# Minibinder variants against a DUF4382 domain-containing protein

The target is a DUF4382 domain-containing protein from an Acidobacteriota bacterium.

Target sequence: MVRKFWTALALGIAVSACTAPPPPDPIASVKVTLDRNEVVLGSVVGMSFQFSILEEHVGLTEDYRVFVHFVDADGEVMWTDDHNPPQSTSNWIPGQIVKYDRKVFLPMYPYIGTATIRVGLYSANGGERLALVGDDDGSLSYTGGRLELLPQSENVFLIFQDGWHDLEVIPGDNDVQWRWTMANATISFRNPRSDVLLYLRADGRPDLVGGPQGVVLEIEGREVARFLIETTQVELRELPISQEQLGDQNMVELGIVVDGAFIPAERVEADNGDTRELGIRVFDILVDAHG

Starting binder sequence: MELLFWQQFTHDGQRYLLMIYMRTDSDTDDEDDLLIVIENLDTGEITEFDTDEDADAYMEEQGFAVVRLFFNRWMSRLKRRK

Predicted complex (target, then binder):
């Protein structure tokens, strides 16, 4: 006598109870565009960010930051470019396109090879990340692109010649460093024999000199660039210099001529006793022949 | 040879250049593949090191305190990746 009993269908609920909750609904898509796919360590890459806000987005109650992580082939974060978007995320509306550009200075990090750029949105108040459209790595981190990191060459050396003060650093953190020029300063570098971009990240003290500080860049007595420092904000300048302007010498000598040098100790507004002649404060300067 | 890091600094009124190169034709491990160079730009004197320990000891002996901080940070990053 063979008897089969009804087996109760077990427990789709038990399977559901053992699974992770579904990921949050995305609020936007992100597109990152790089101005190049190869870059020399210690130079600059241009990045363009575009957030396309979904029509079903209901708004955010706090402002989120953009994380930008540069990751090596082993998955280790090498450096970051985390930032506030120019339009606060609490002001993002359904269907909006938020687009902006950044120039990112790369450290001379000890890694040659592929960097993967990961991007996303996170809360400054606890690190909570928002979902975006697309496949993440399981942590709401999205691939923005890839860069090949190249070693420097000897022809990218910038030698600080006459007219510079000593390197200064913030005590306890060596990531922030600068050199002040005097009224006239000179750098030298090997002539790459091509058009270049000179990157100059600097500020000045127009508040102390009573107006904008004029800066003229010269090679062999010829002006190759000029600009004004009108505020105390640190600004990155991208200054094209043609092969013809570099000239025919194996070594280029570039002069930095500052109109409006000052001595802080002679200025009541300076609030310090520094007796050096100062022109502009240079945080980064590099010649990029790799366009 | 591939240049990986450089820093110019001053000490006692003289200008120096620290350089770290990777030897591209070496069969040894990564740390054994380095050439570390300190050049006095005012005298032309060049001092070379095959190891970070020898370079660090030299910078300590010379009193190159600021550049030693950059050097040790860079070396720590290299070693963390291994």
């Amino acid at each position: 006598m063979v008897r089969k009993f009804w087996t109760a269908l077990a427990l789709g609920i038990a399977v559901s109870a053992c699974t992770a909750p579904p990921p949050p609904d995305p609020i936007a898509s992100v597109k990152v565009t790089l101005d190049r796919n190869e870059v020399v360590l210690g130079s600059v890459v241009g990045m363009s960010f575009q957030f396309s806000i979904l029509e079903e987005h209901v708004g955010l109650t706090e402002d989120y930051r953009v994380f930008v992580h540069f990751v090596d082939a082993d998955g280790e974060v090498m450096w970051t470019d985390d930032h506030n978007p120019p339009q606060s995320t609490s002001n993002w509306i359904p269907g909006q396109i938020v687009k902006y550009d950044r120039k990112v200075f790369l450290p001379m990090y000890p890694y040659i090879g592929t960097a993967t750029i990961r991007v996303g949105l996170y809360s400054a108040n606890g690190g909570e990340r928002l979902a975006l459209v697309g496949d993440d790595d399981g942590s709401l981190s999205y691939t923005g692109g890839r860069l090949e990191l190249l070693p420097q060459s000897e022809n990218v050396f910038l030698i600080f010649q006459d007219g510079w003060h000593d390197l200064e650093v913030i005590p306890g953190d060596n990531d922030v460093q600068w050199r002040w020029t005097m009224a006239n300063a000179t750098i030298s570098f090997r002539n790459p024999r091509s058009d270049v971009l000179l990157y100059l990240r600097a500020d000045g003290r127009p508040d102390l000199v009573g107006g904008p500080q004029g800066v003229v860049l010269e090679i062999e007595g010829r002006e190759v660039a000029r600009f004004l420092i009108e505020t105390t904000q640190v600004e990155l300048r991208e200054l094209p210099i043609s092969q013809e302007q570099l000239g025919d010498q194996n070594m280029v000598e570039l002069g930095i001529v500052v109109d409006g040098a000052f001595i802080p100790a002679e200025r009541v507004e300076a609030d310090n006793g520094d007796t050096r002649e100062l022109g502009i404060r240079v945080f980064d300067i590099l010649v990029d022949a790799h366009g | 040879m591939e240049l990986l890091f450089w820093q110019q600094f001053t000490h006692d009124g003289q200008r120096y250049l620290l350089m770290i190169y990777m030897r591209t034709d070496s069969d040894t491990d990564d740390e054994d593949d380095l050439l570390i160079v300190i050049e006095n730009l005012d005298t032309g004197e060049i001092t070379e090191f095959d190891t970070d320990e020898d370079a660090d000891a030299y910078m300590e002996e010379q009193g190159f305190a600021v550049v030693r901080l950059f050097f040790n940070r860079w070396m720590s990053r290299l070693k963390r990746r291994k």

All structures and binding changes described here are computed, and none has been confirmed by measurement.

## Step 1: R15K

Binder R15, on strand 2, hydrogen-bonds to target Q161 and the backbone of target F160. With R15K installed, the binder is predicted to be equivalent to the starting design, which remains the current lead. Lysine keeps the positive charge but only grazes both residues, suggesting that these hydrogen bonds add little.

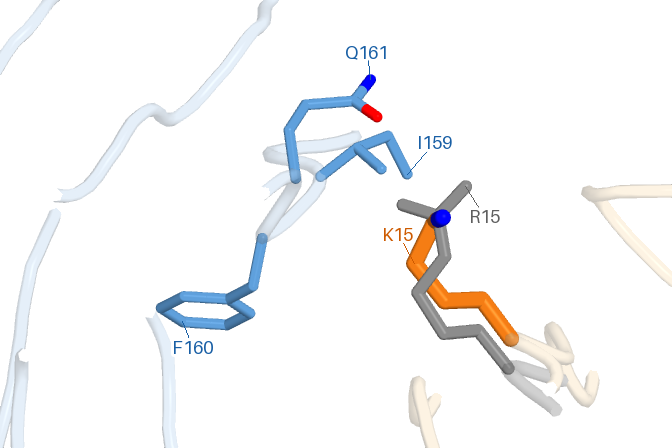
R15K beside target I159, F160 and Q161, with the old side chain gray, the new one orange and target residues blue. The close-ups each come from a single predicted structure, whose polar contacts are dashed; the text counts only contacts that most of the models share.

## Step 2: F70L

Binder F70, on helix 2, rests against target L167, V169, N174 and Q177. Predicted binding strength for the F70L variant is higher than for the current lead, and the edit is carried forward.

Leucine contacts target V169 and D175. Nearby, binder V66 reaches target V169, and binder L69 and R73 reach target P171, although binder L3 and L4 lose contacts. The smaller side chain may let the helix settle more closely against this part of the target.

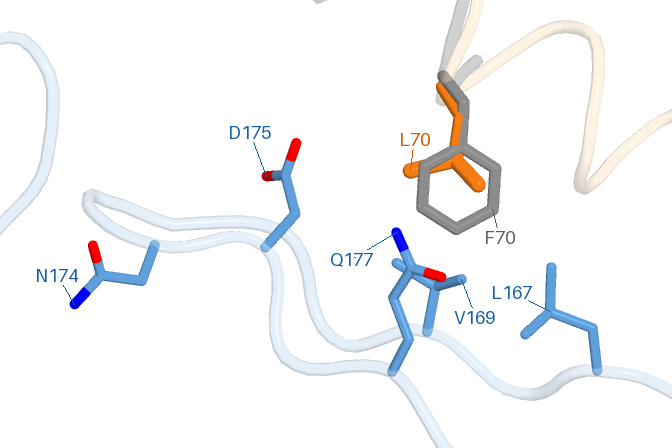
F70L with target L167, V169, N174, D175 and Q177.

## Step 3: L78R

Binder L78, on helix 2, lies against target P110. The modelled grip of the L78R variant neither tightens nor loosens, so leucine stays. Arginine also touches target P110, its aliphatic stem probably standing in for leucine.

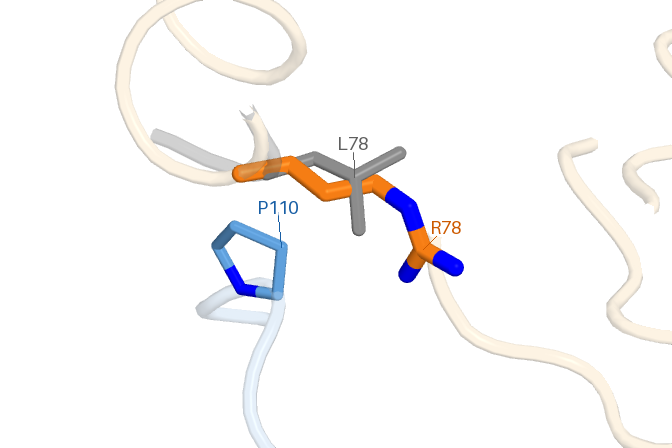
L78R next to target P110.

## Step 4: E2P

Binder E2, on strand 1, contacts target P151. Versus the current lead, E2P is predicted to bind equally well and is not kept. Proline maintains the contact, which apparently needs no charge. Binder L3 and L4 regain contacts while helix 2 loses some, possibly an even trade.

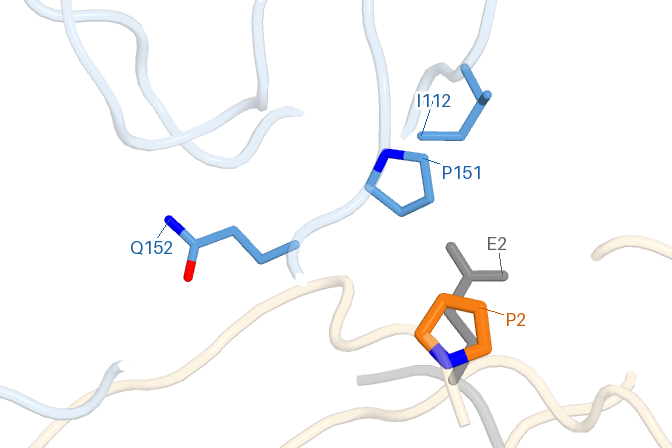
E2P with target I112, P151 and Q152.

## Step 5: R15Q

This edit replaces the binder arginine that hydrogen-bonds to target F160 and Q161. Introducing R15Q is expected to leave binding intact, and the current lead stands. Neutral glutamine only brushes target F160, so the positive charge seems dispensable too.

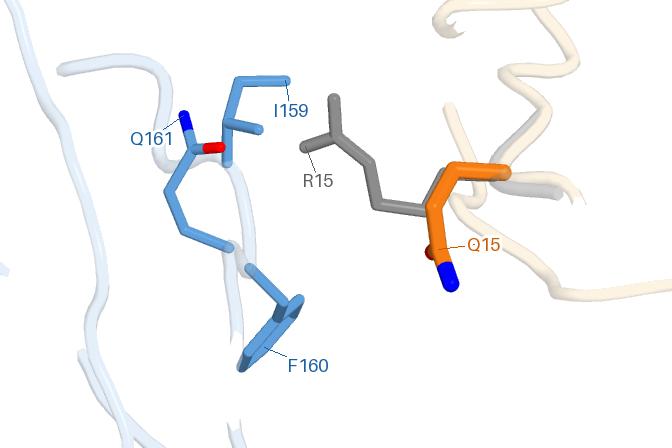
R15Q near target I159, F160 and Q161.

## Step 6: L41M

Binder L41, in a loop, touches target I159. Per the model, L41M probably leaves recognition of the target intact, and it is not adopted. Methionine meets the same residue, consistent with one medium-sized hydrophobic side chain substituting for another.

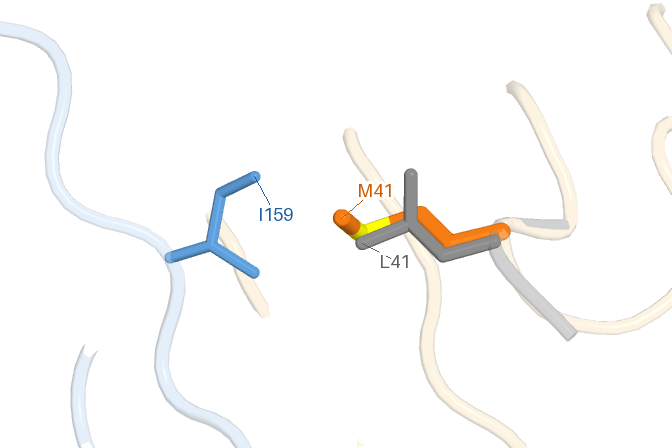
L41M beside target I159.

## Step 7: L17M

Binder L17, on strand 2, sits against target F157. With L17M installed, the binder is computed to be equivalent, leaving the current lead unchanged. Methionine gives up that ring and only skims target I159. Binder L3 now reaches target F157, which may compensate.

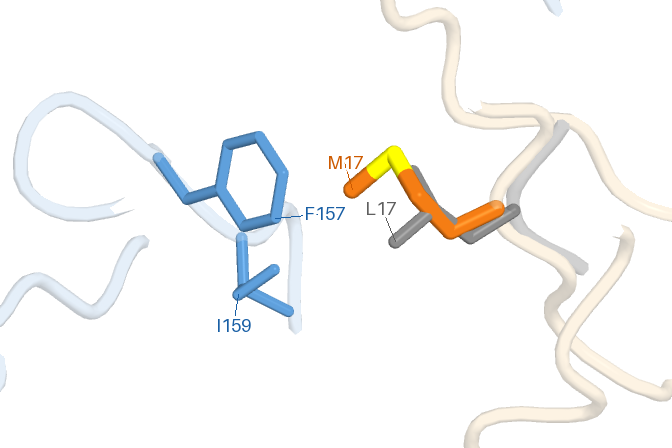
L17M with target F157 and I159.

## Step 8: R73P

Binder R73, on helix 2, contacts target P171, hydrogen-bonds to the backbone of target G172 and forms a salt bridge with target D175. Modelled binding strength for R73P is level with the current lead, which keeps arginine. Proline retains only a faint contact with target D175 and generally strains helices, so the contacts do not explain this tolerance.

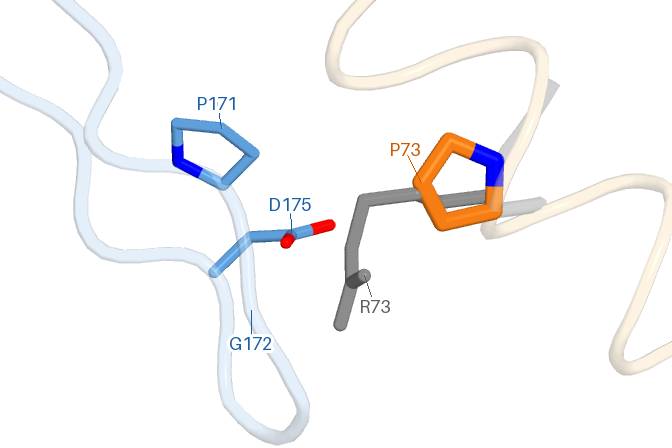
R73P with target P171, G172 and D175.

## Step 9: R15N

Asparagine replaces binder R15, the hydrogen-bond partner of target F160 and Q161. The predicted grip of the R15N variant is neither tighter nor looser, and the edit is set aside. The short amide scarcely reaches target F160, implying that side-chain length matters little here.

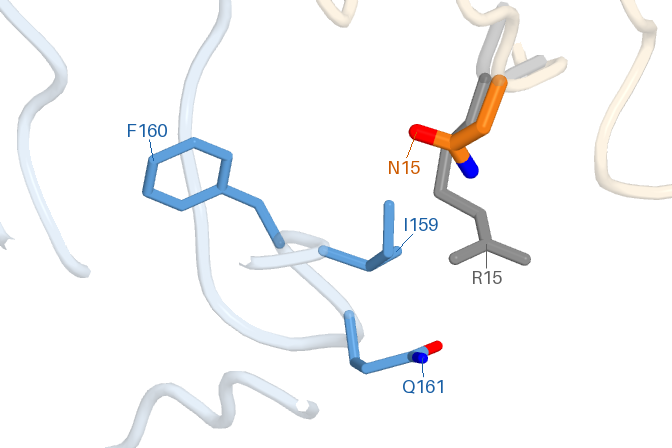
R15N alongside target I159, F160 and Q161.

## Step 10: W6F

Binder W6, on strand 1, lies against target M108 and F157. Versus the current lead, W6F binds equally well in the model, so tryptophan stays. Phenylalanine keeps both contacts and also touches target Q152. A smaller aromatic ring appears sufficient for this hydrophobic patch.

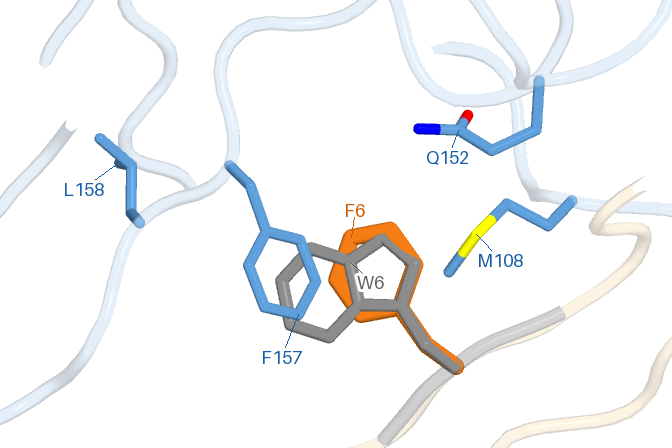
W6F with target M108, Q152, F157 and L158.

## Step 11: L17R

Arginine replaces binder L17, which contacts target F157. Introducing L17R is predicted to leave binding intact, and it is not carried forward. Arginine still lies against the ring, as its long stem and flat charged group allow. Contacts gained by binder L3 and L4 may offset those lost by binder R15, L41 and L70.

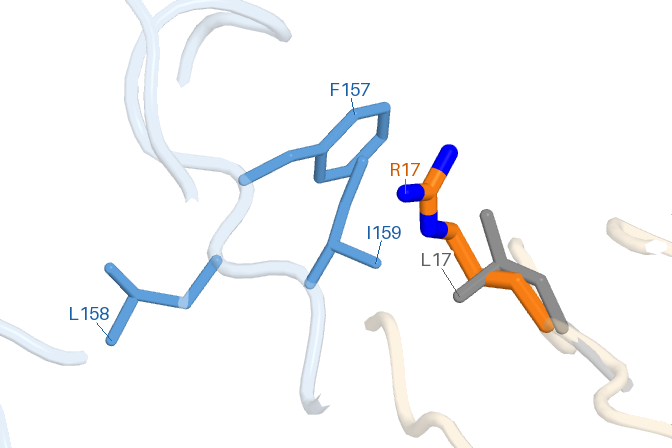
L17R near target F157, L158 and I159.

## Step 12: L17F

Binder L17, beside target F157, now becomes aromatic. Per the model, L17F probably leaves recognition unchanged, and the current lead holds. The new ring contacts target F157, but pairing two aromatics seems to offer no net advantage over leucine.

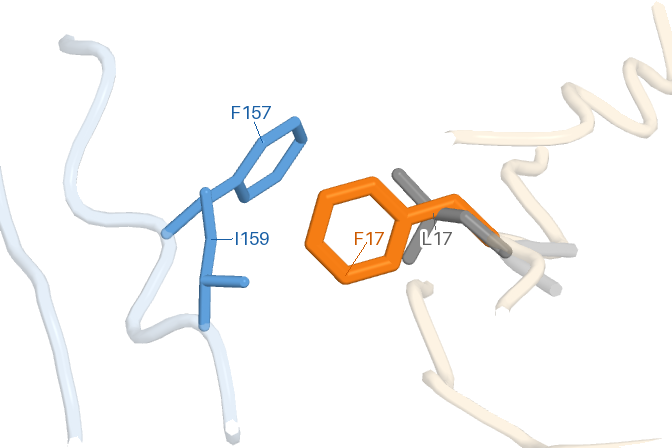
L17F beside target F157 and I159.

## Step 13: L4V

Binder L4, on strand 1, makes only glancing contact with target M108 and Q152. With L4V installed, the binder is expected to prove equivalent, and leucine is retained. Valine, a residue well suited to strands, touches target I112, and binder L3 gains contacts. These additions apparently count for little.

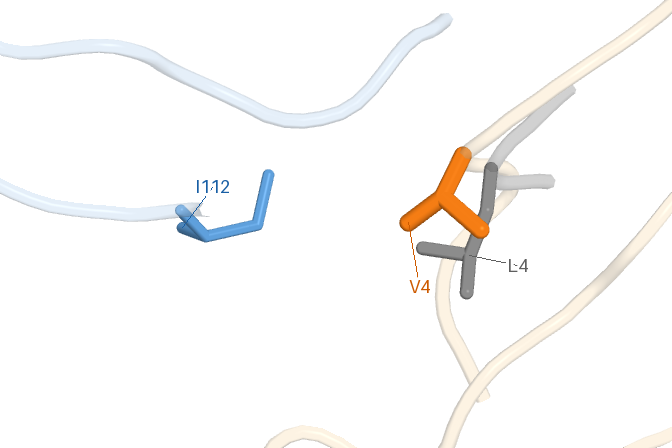
L4V next to target I112.

## Step 14: Q7F

Binder Q7, on strand 1, rests against target L167. Predicted binding strength for the Q7F variant is far lower than for the current lead, and the edit is rejected.

Phenylalanine touches target L167 and Q177, and its strand neighbors gain some contacts. However, binder W6 loses target M108, binder L41 loses target I159, and binder R15 loses its bond to the backbone of target F160. The last two losses also occur in neutral steps, so they are unlikely to be the cause. The bulky, rigid ring may instead shift how strand 1 sits on the target.

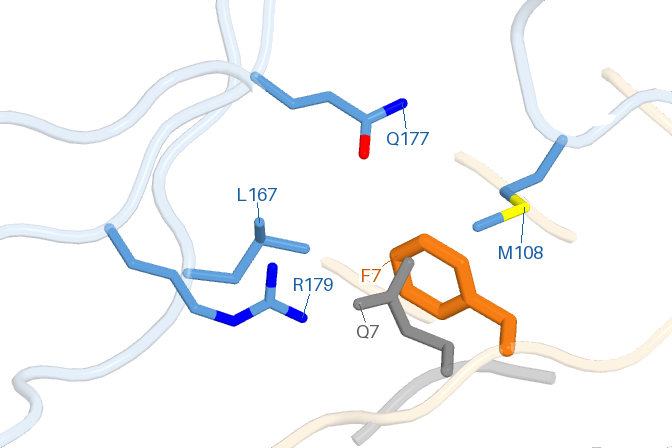
Q7F with target M108, L167, Q177 and R179.

## Step 15: R15E

This edit reverses the charge of binder R15, which hydrogen-bonds to target F160 and Q161. The computed grip of the R15E variant neither tightens nor loosens, so arginine remains. Glutamate makes no lasting target contact. Together with the lysine, glutamine and asparagine variants, this suggests that the position contributes little.

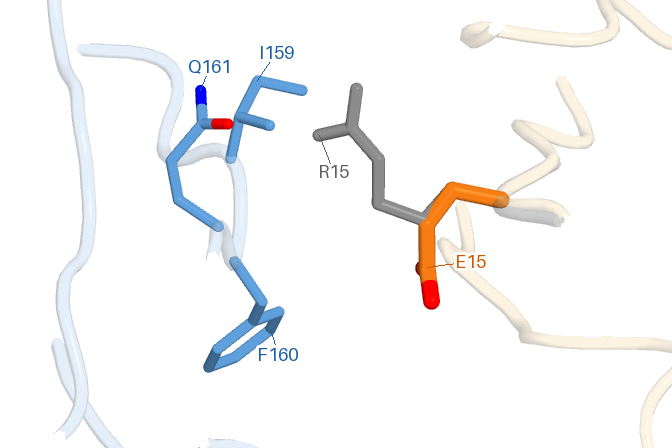
R15E with target I159, F160 and Q161.

## Step 16: D29I

Binder D29 lies in a loop and has no consistent contact with the target. Versus the current lead, D29I is predicted to bind better, and it is carried forward alongside F70L.

Isoleucine settles against target P110, Y111 and I112. Binder L3 regains its backbone hydrogen bond with target Q152, and binder L3 and M19 contact target F157, while binder V66 and L70 shed some packing. The likely benefit is that a branched hydrocarbon covers a largely nonpolar target loop, where burying a charged aspartate would be costly.

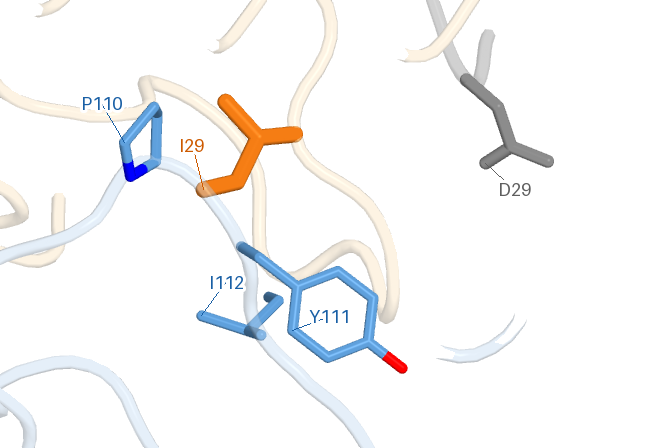
D29I with target P110, Y111 and I112, the old binder laid onto the new pose.

## Step 17: Q7L

Leucine replaces binder Q7, which touches target L167. Introducing Q7L is predicted to leave binding intact, and the current lead keeps glutamine. Leucine preserves the contact with target L167, although binder V66 loses its own. The position seems not to need polarity, which points to size or shape as the problem with phenylalanine.

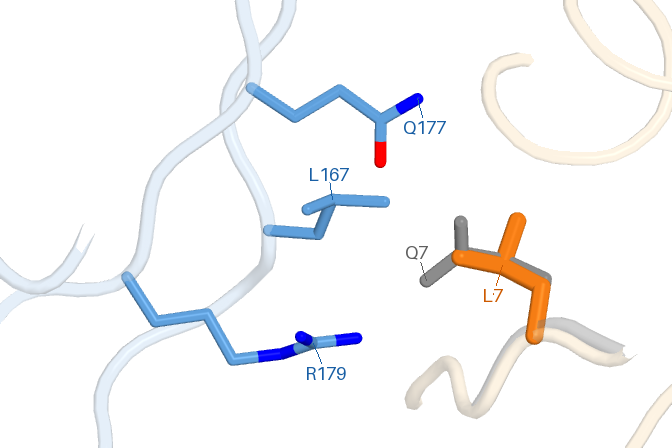
Q7L beside target L167, Q177 and R179.

## Final design: F70L/D29I

The best design overall is F70L/D29I. It is predicted to bind far better than the start, and its interface is modelled with confidence.

Final binder sequence: MELLFWQQFTHDGQRYLLMIYMRTDSDTIDEDDLLIVIENLDTGEITEFDTDEDADAYMEEQGFAVVRLLFNRWMSRLKRRK

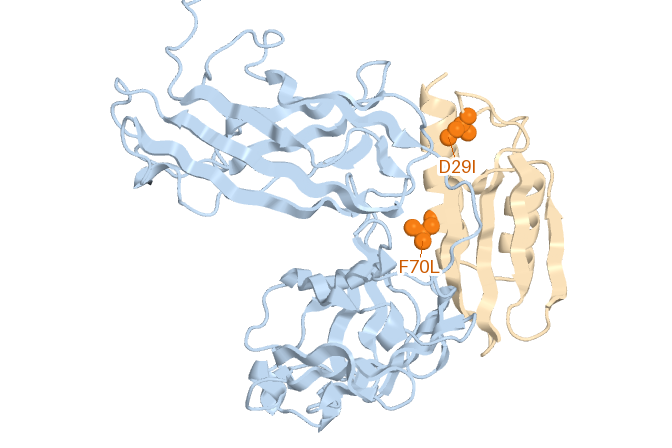
The final complex, with the target pale blue, the binder pale orange and the F70L/D29I side chains as orange spheres.

## What this target wants from a binder

The predictions favor well-fitted hydrophobic side chains at two sites: isoleucine at binder position 29, against target P110, Y111 and I112, and leucine rather than phenylalanine at binder position 70, against target V169.

In the modelled interface, binder L3, W6, L17 and M19 also surround target F157. Either tryptophan or phenylalanine serves at binder position 6, and position 17 accepts varied side chains. Binder F5, Q8, W74, R77 and R81 make further contacts, including those to target M108, P110, Y111 and F160, but their requirements are untested.

The polar contacts of binder R15 and R73 appear dispensable when either residue is replaced alone, and the edits at binder positions 2, 4, 41 and 78 bring no predicted gain. At binder position 7, the predictions favor a medium-sized side chain, glutamine or leucine, and argue strongly against the bulky ring of phenylalanine.